# Nanobody replacements against an NADH:ubiquinone oxidoreductase intermediate-associated protein 30 domain

The target is an NADH:ubiquinone oxidoreductase intermediate-associated protein 30 domain-containing protein from Trebouxiophyceae.

Target sequence, possibly one domain of the protein: MNTRDTQDRLDLDQYDTMVLRVLGDGRRYIASIRTENWIIGEASSHDVYQAFLFAREGEWTEVEIPLARFLLTYKGRLVETHVQMNRSRIVSFGLALAGGDYQQEGPYSLGLDWIKVIDSRRLDR

Starting nanobody (VHH), numbered sequentially along the chain: QLQLVESGGGLVQAGGSLRLSCTASGFTGSMGWFRQGPGKEREFVASIIVIIGYTYYADSVKGRFTISRDNAKNTLYLQMNSLKSEDTAVYYCAATKAIYLGGQGDPDHYSYWGKGTRVTVSS

Predicted complex (target, then binder):
């Protein structure tokens, strides 16, 4: 999904959970959400919120990440734990191999079937 | 249970226009139109993310079809212009309460389906 548009930022204010269907390789990944509101640095930067993703090796699983678990980061470090992400001005989503303190190196493989956001109070049947 | 009821199908001459409607009985996150021609697999036509109005179209209908929604009536529309014989199909309304980040044309992403309305385009 291309979520970058100067007039049409994604507004998920009425949604509370990201769900990803993934085929893991036993490694740790980071899900990222960028928003337009700037707590960190210059106005041309996006705020980045991150949460860990854990998926079992060798099988497709649905991983649920409450949007409230996404925490504001700067240069890969947690900045503030009580700041909630502004869900009404989402710019983009990202997924990356967890690095830094985890020292994960070499080839990696994470299968991704879909990403969706849901309201846990209004599920499909 | 969310229910979807289509209407507006019929017989139309090539080059003509037709508007389909689909009324939803409850909350939807995304809605769309799929179609199935004789002996063919179901194919994506168009979809809309309800809360923000983003629209998506199959290449075969871009510029000819317009998807829209009347939120007060909880009704999805498909305006079909410049109809061709290859547009002949049963058109299905589909919905999900989720918002998928991609794969807008994947029928497996939609949990609720109407019974369909037939469109026949004569030469």
């Amino acid at each position: 999904m291309n979520t970058r548009d100067t007039q049409d930022r994604l507004d998920l204010d009425q949604y509370d959970t990201m769900v990803l269907r993934v085929l893991g390789d036993g490694r740790r990944y980071i899900a990222s959400i960028r928003t337009e509101n700037w707590i960190i640095g210059e106005a041309s930067s996006h705020d980045v919120y991150q949460a860990f993703l854990f998926a079992r090796e060798g099988e497709w699983t649905e991983v649920e990440i409450p949007l409230a678990r996404f925490l504001l980061t700067y240069k890969g470090r947690l900045v503030e734990t009580h700041v909630q992400m502004n869900r009404s001005r989402i710019v983009s989503f990202g997924l990356a191999l967890a690095g830094g303190d985890y020292q994960q190196e070499g080839p990696y493989s994470l299968g991704l079937d879909w990403i969706k956001v849901i309201d846990s109070r209004r599920l499909d049947r | 249970q969310l229910q979807l009821v289509e209407s507006g199908g019929g017989l139309v001459q090539a080059g003509g226009s037709l508007r389909l409607s689909c009324t939803a009985s409850g909350f939807t996150g995304s809605m769309g139109w799929f179609r199935q021609g004789p002996g063919k697999e179901r194919e994506f036509v168009a979809s809309i993310i309800v809360i923000i109005g983003y629209t998506y179209y199959a290449d075969s209908v871009k510029g000819r079809f317009t998807i829209s929604r009347d939120n007060a009536k909880n009704t999805l529309y498909l305006q079909m212009n410049s109809l061709k014989s290859e547009d002949t199909a049963v058109y299905y309304c589909a919905a999900t309460k989720a918002i998928y980040l991609g794969g807008q044309g994947d029928p497996d992403h939609y949990s609720y389906w109407g019974k369909g309305t037939r469109v026949t385009v004569s030469s």

All structures and changes in binding described here are computed predictions, not measurements.

Mutant 1. Y54S+K97R scores above the starting design and becomes the current lead. The binder's Tyr54 lies against target Asp8 and hydrogen-bonds to its backbone, whereas the much shorter serine makes no lasting contact. At binder position 97, arginine keeps the backbone hydrogen bond to target Asp124, adds one to Tyr15, and rests against Arg122 instead of Asp124. The Asp8 contact appears dispensable, but because the replacements arrive together, neither can be credited with the gain.

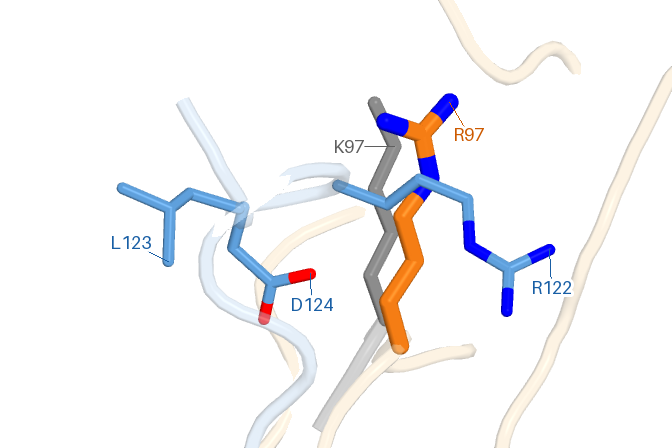
K97R beside target Arg122, Leu123 and Asp124, with the old side chain in gray, the new one in orange and the target's residues in blue. Throughout, dashed lines are the polar contacts of just the one model drawn; the text follows the consensus of the predictions, so the two can differ.

Mutant 2. Y56R+Y112N scores far below the current lead and is dropped. The binder's Tyr56 has no steady partner on the target, but its Tyr112 lies against target Asp124 and hydrogen-bonds to the backbone of Arg125. The mutant cannot be placed reliably on the target, so its new contacts are unknown. Asparagine lacks the reach and broad ring of tyrosine, which makes position 112 the likelier cause, although the added charge at 56 may contribute.

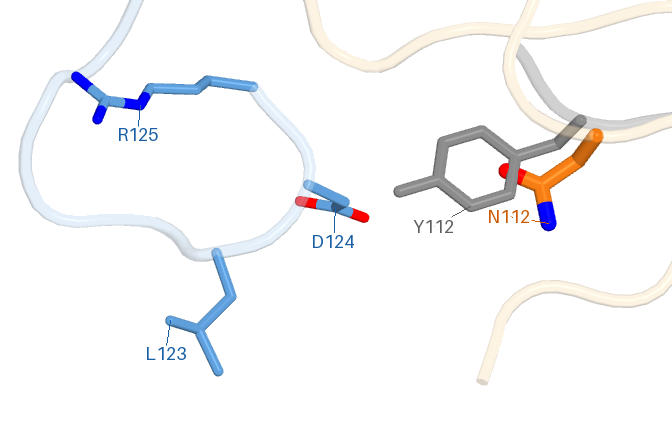
Y112N with target Leu123, Asp124 and Arg125.

Mutant 3. H109I is predicted to destabilize the complex severely, and the current lead stands. The binder's His109 only grazes target Trp114, yet with isoleucine no dependable binding arrangement emerges. So light a contact does not explain so large a loss. One possibility is that a side chain branched close to the backbone disturbs the long binder loop that carries much of the interface.

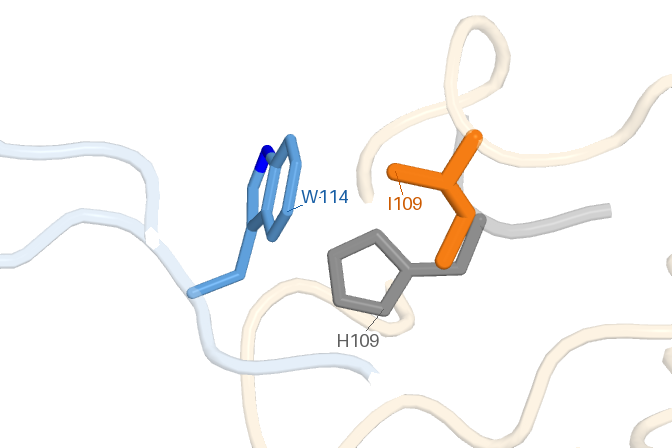
H109I next to target Trp114.

Mutant 4. I52G+L101F is superior by the score, and both replacements are carried forward. Like leucine, the binder's Phe101 touches target Phe93 and Ile115 and pairs its backbone with that of Ile115, but it also reaches Leu10. Binder position 52 gives up its own contact with Leu10, and the glycine only brushes target Arg4. The nanobody shifts: its Ile51 meets Leu10 and its Arg97 approaches the like-charged target Arg122, while its Gln1, Phe27 and Ala98 leave target Arg125, Arg122 and Lys116, respectively. The larger ring plausibly covers this hydrophobic patch better, though removing the side chain at 52 may matter as well.

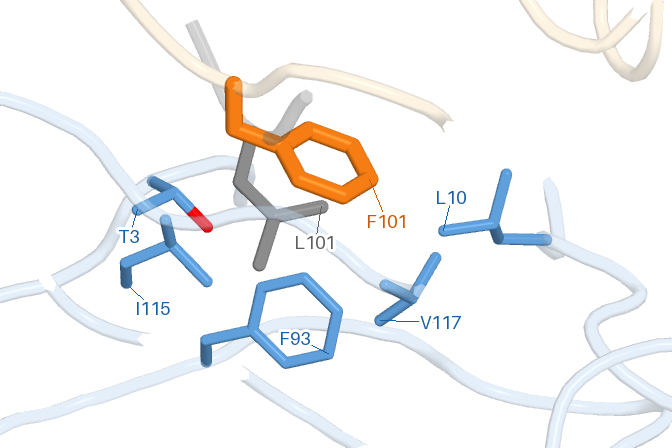
L101F among target Thr3, Leu10, Phe93, Ile115 and Val117.

Mutant 5. With I99Y+H109D, the design scores far below the current lead, and neither replacement stays. The binder's Tyr99 retains isoleucine's contacts with target Tyr15 and Val117, including the backbone pairing with Val117, and extends to Leu10 and Leu12. Meanwhile, binder Ile51 and Phe101 both lose Leu10, and Phe101 picks up target Lys116. Binder Asp109 hardly reaches target Trp114, against which histidine rests. Tyrosine may crowd its neighbors away from Leu10, aspartate may be a poor partner for an aromatic ring, or both.

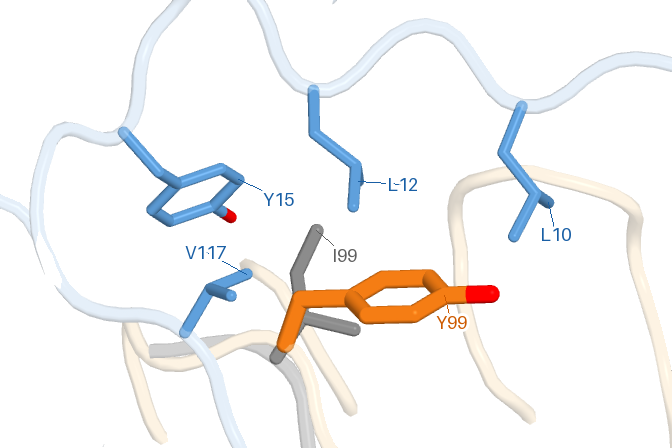
I99Y with target Leu10, Leu12, Tyr15 and Val117.

Mutant 6. F101V+Y112W is inferior by the score and is set aside. The binder's Val101 keeps target Phe93 and the backbone bond to Ile115, but no longer nestles against Leu10 or Ile115. Binder Trp112 still covers target Asp124, without tyrosine's hydrogen bond to it. Among other changes, binder Ile51 loses Leu10 and binder Ile99 loses target Val117, while contacts form with target Lys116, Arg122 and Leu123. Thinner hydrophobic packing and the missing hydroxyl are both reasonable explanations.

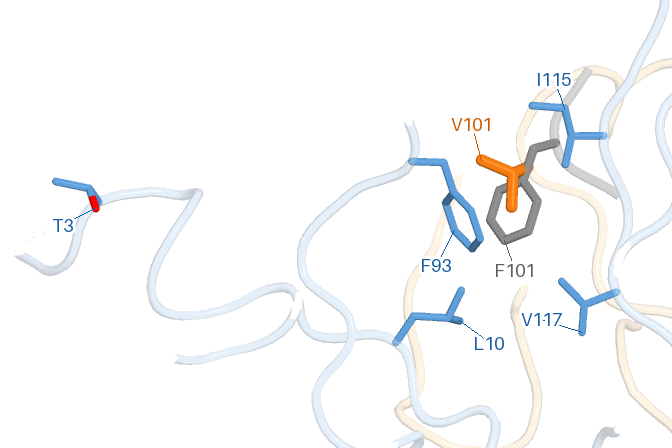
F101V among target Thr3, Leu10, Phe93, Ile115 and Val117.

Mutant 7. G29V is predicted to destabilize the complex greatly, so glycine stays. The binder's Gly29 sits at the very edge of target Tyr15, and the valine mutant has no trustworthy placement. Glycine fits into tight spaces and adopts backbone angles that are costly for other residues. Valine could therefore either collide with its surroundings or reshape this binder loop.

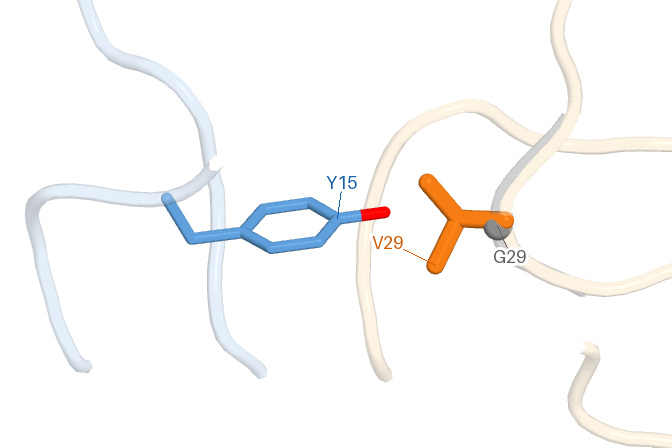
G29V, overlaid on the earlier design's pose, near target Tyr15.

Mutant 8. I51S+R97N scores about level with the current lead and is not adopted. Binder position 51 exchanges isoleucine's packing against target Leu10 and Asp11 for a serine hydrogen bond to the Asp11 backbone. At binder position 97, asparagine replaces the salt bridge to target Asp124 with a hydrogen bond and removes the positive charge beside target Arg122. The nanobody also moves, so that its Thr28 and Gly29 hydrogen-bond to target Tyr15 while its Phe27 leaves that ring. The gains and losses seem to cancel.

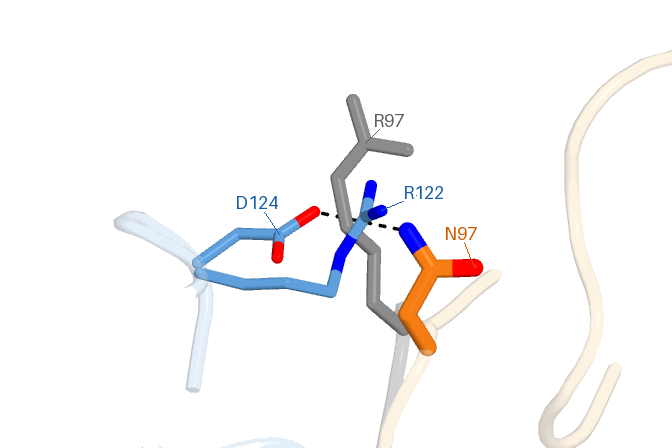
R97N beside target Arg122 and Asp124.

Mutant 9. R97D+A98Y is far inferior by the score, leaving the current lead unchanged. The binder's Arg97 forms a salt bridge with target Asp124, and its small Ala98 lightly touches target Tyr15, Lys116, Val117, Ile118 and Arg125. The mutant's position on the target is too uncertain to read contacts from. Aspartate would presumably be repelled by Asp124, and tyrosine may not fit a space with so many neighbors. Either could account for the loss.

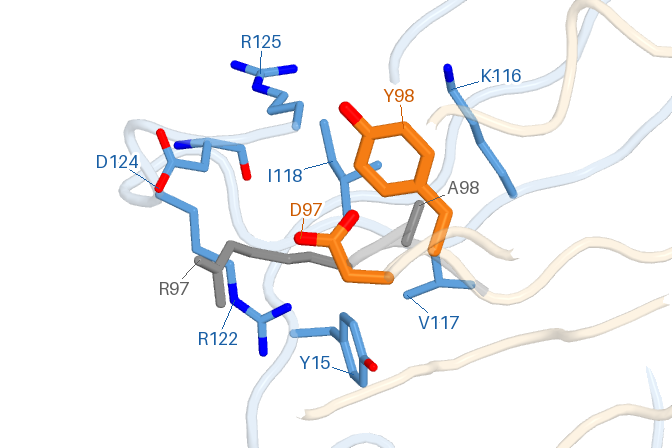
R97D+A98Y with target Tyr15, Lys116, Val117, Ile118, Arg122, Asp124 and Arg125.

Mutant 10. H109F scores far below the current lead and is discarded. At binder position 109, phenylalanine rests against target Trp114 as histidine does, and the only contact lost is the packing of binder Ile99 against target Val117. That hardly explains the size of the drop. Since this replacement is tested alone, it does suggest that a flat ring is not enough, and that histidine's smaller size or polar nitrogens matter.

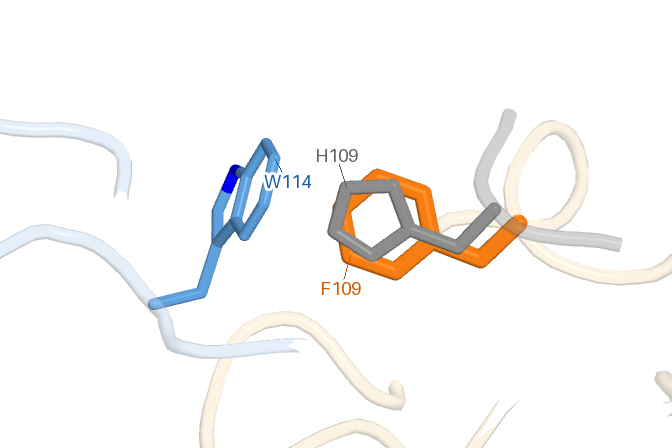
H109F next to target Trp114.

Mutant 11. For Y100N+F101L, the prediction is a strongly destabilized complex, and both aromatic residues are retained. The binder's Tyr100 lies against target Trp114 and Lys116 and hydrogen-bonds to the lysine, while its Phe101 covers target Leu10, Phe93 and Ile115. The mutant yields no reliable arrangement. Leucine at 101 supports a defined interface in earlier designs, so suspicion falls mainly on the loss of Tyr100, although that replacement is not tested alone.

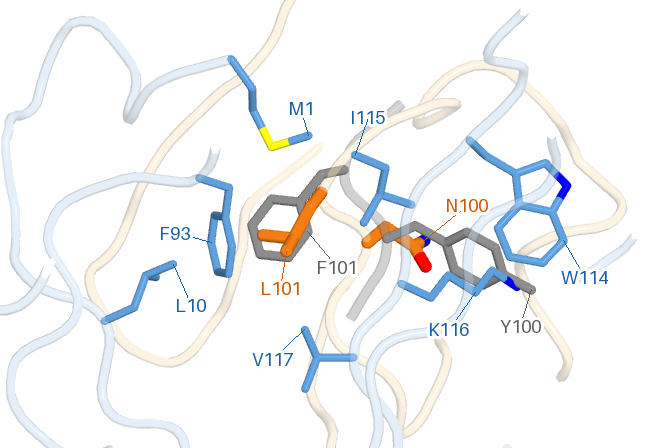
Y100N+F101L with target residues including Leu10, Phe93, Trp114, Ile115 and Lys116.

Mutant 12. R97K is predicted to stabilize the complex, and this mutant becomes the current lead. The binder's Arg97 has a salt bridge to target Asp124 and a backbone bond to Tyr15, but holds its charge near target Arg122. Lysine gives up those bonds, binds Asp124 through its own backbone, and lies along Arg122 without the close approach of like charges. Binder Phe27 and Ser111 gain packing against Arg122 and Asp124, respectively, and binder Tyr112 bonds to the backbone of target Arg125. Less repulsion and better-seated neighbors probably outweigh the salt bridge. This return to the starting residue also hints that Y54S supplies the gain in mutant 1, though the surrounding sequence differs.

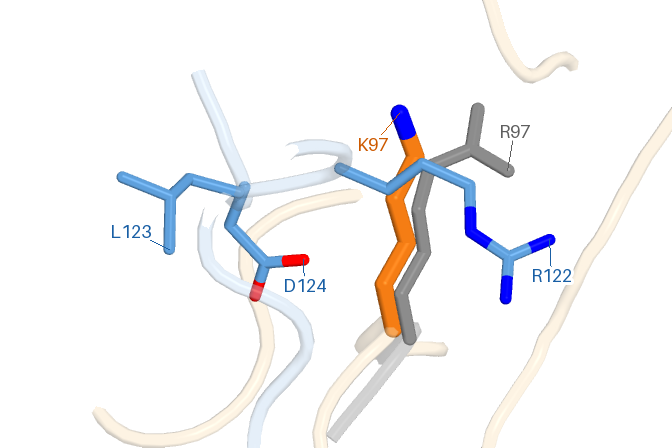
R97K beside target Arg122, Leu123 and Asp124.

Mutant 13. Y112D scores far below the current lead and is rejected. The binder's Tyr112 rests on target Asp124 and hydrogen-bonds to the Arg125 backbone. Aspartate keeps no persistent contact, and the adjacent binder Ser111 loses its packing against Asp124. As with asparagine in mutant 2, a short side chain probably cannot span the gap, and here a negative charge near Asp124 may add to the cost.

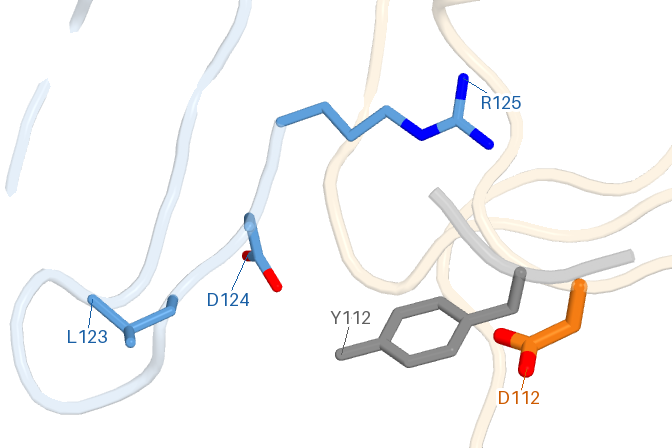
Y112D with target Leu123, Asp124 and Arg125.

Mutant 14. G103L+H109F is much inferior by the score, and neither replacement is kept. In the current lead, binder Gly103 just skims target Asp113, and binder His109 now hydrogen-bonds to target Trp114 as well as resting against it. The mutant cannot be positioned with confidence. A phenylalanine side chain cannot form such a bond, and H109F already carries a large penalty alone, so little can be concluded about leucine at 103.

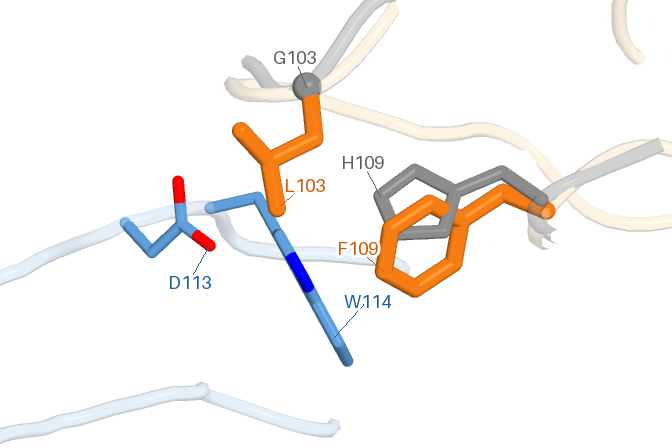
G103L+H109F, overlaid on the earlier design's pose, near target Asp113 and Trp114.

Mutant 15. G29F brings a large predicted destabilization, and the current lead holds. The binder's Gly29 has only a glancing contact with target Tyr15, and with phenylalanine the complex has no well-defined geometry. Branched valine and aromatic phenylalanine fare alike, which supports the inference that this position needs glycine's small size or backbone freedom.

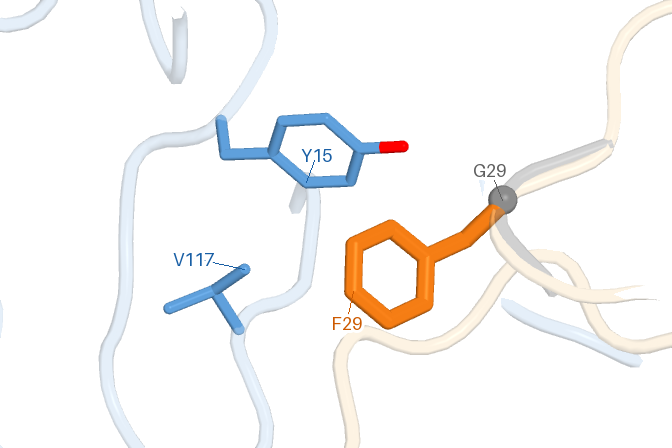
G29F, overlaid on the earlier design's pose, near target Tyr15 and Val117.

Mutant 16. G103R+H109W scores far below the current lead and goes no further. The binder's Arg103 turns glycine's faint contact with target Asp113 into a salt bridge. Binder Trp109 still touches target Trp114 but lacks histidine's hydrogen bond, and binder Ile99 and Tyr100 lose their packing against target Val117 and Trp114, respectively. Added bulk at either position may unseat the loop, at a cost that the salt bridge does not repay.

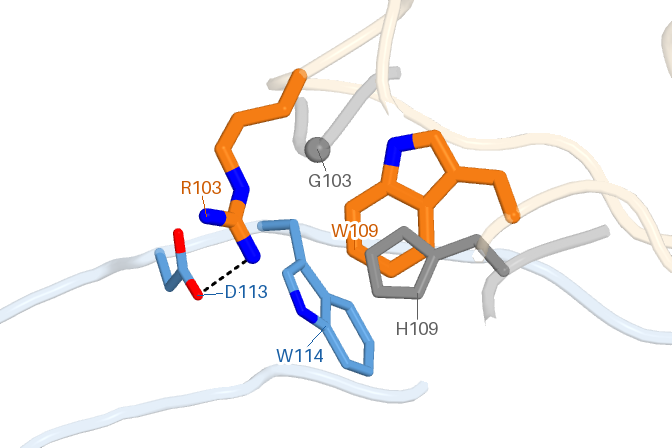
G103R+H109W with target Asp113 and Trp114.

Mutant 17. K97N is inferior by the score, so lysine remains. The binder's Asn97 still lies against target Arg122, and it replaces lysine's backbone bond to target Asp124 with a side-chain bond, while its backbone bonds to target Tyr15. Binder Tyr112 gains a hydrogen bond to Asp124, but binder Thr96 and Ser111 lose theirs, and binder Phe27 leaves Tyr15. Asparagine may compete with its own neighbors for Asp124, upsetting an arrangement that lysine leaves intact.

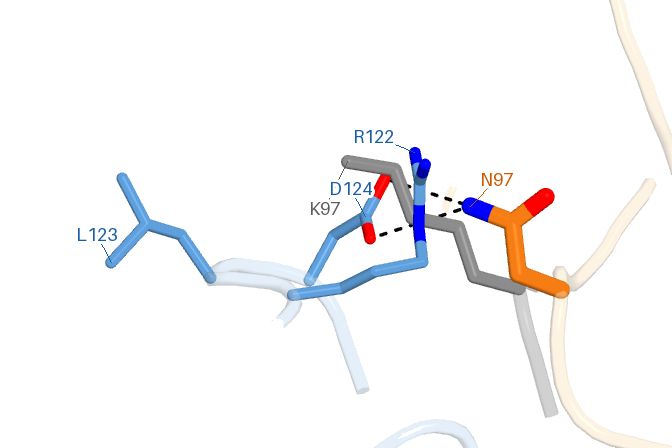
K97N beside target Arg122, Leu123 and Asp124.

Mutant 18. K97R+H109L is predicted to destabilize the complex and is not taken up. At binder position 97, arginine makes the same contacts as lysine with target Arg122 and Asp124. Binder Leu109 rests against target Trp114 without histidine's hydrogen bond, and binder Ala98 gains contact with target Lys116. The missing bond may contribute, but arginine alone scores below lysine in the comparison made by mutant 12, so the loss cannot be assigned to leucine.

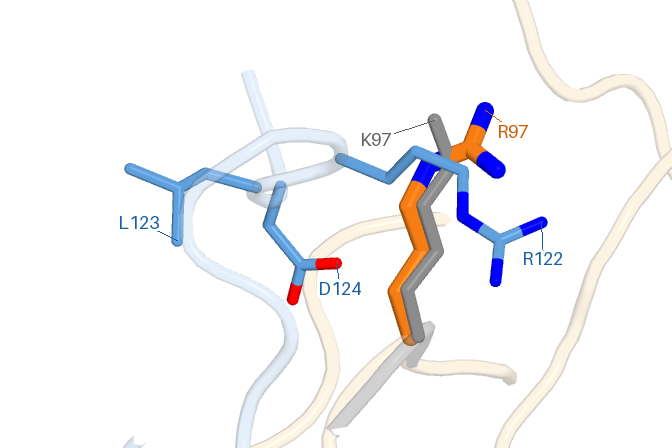
K97R with target Arg122, Leu123 and Asp124.

The best design overall is mutant 12, which differs from the start by I52G+Y54S+L101F. It scores far above the starting nanobody, and its interface is predicted with confidence.

Final sequence: QLQLVESGGGLVQAGGSLRLSCTASGFTGSMGWFRQGPGKEREFVASIIVIGGSTYYADSVKGRFTISRDNAKNTLYLQMNSLKSEDTAVYYCAATKAIYFGGQGDPDHYSYWGKGTRVTVSS

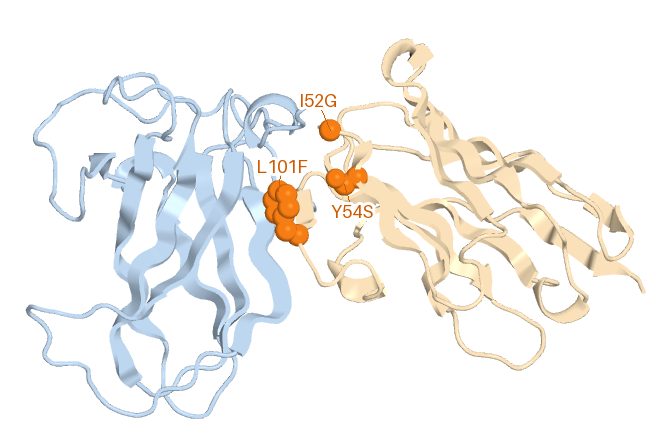
The whole final complex, with the target in pale blue, the binder in pale orange and the side chains that differ from the start as orange spheres.

The predictions favor a binder whose residues 99 to 101 run along the target's strand, pairing backbone to backbone with Val117 and Ile115. The preferred binder side chains are a compact hydrophobic Ile99 against target Tyr15 and Val117, an aromatic, hydrogen-bonding Tyr100 against target Trp114 and Lys116, and a large Phe101 over target Leu10, Phe93, Ile115 and Val117. The evidence for each comes from paired replacements, as does the tolerance for small residues at binder positions 52 and 54.

Around target Asp124, the predictions favor a polar network from binder Thr96, Ser111 and the backbone of Lys97, with binder Tyr112 reaching the backbone of target Arg125 and binder Phe27 lying against target Tyr15 and Arg122. Lysine scores above both arginine and asparagine at 97. Histidine is favored at binder position 109, beside target Trp114, since every mutant that replaces it scores lower. The binder changes to avoid are bulky residues at Gly29, short or acidic residues at Tyr112 and hydrophobic substitutes for His109, along with, less certainly, an acid at 97, a large ring at 98 or 99, and loss of the ring at 100 or 101.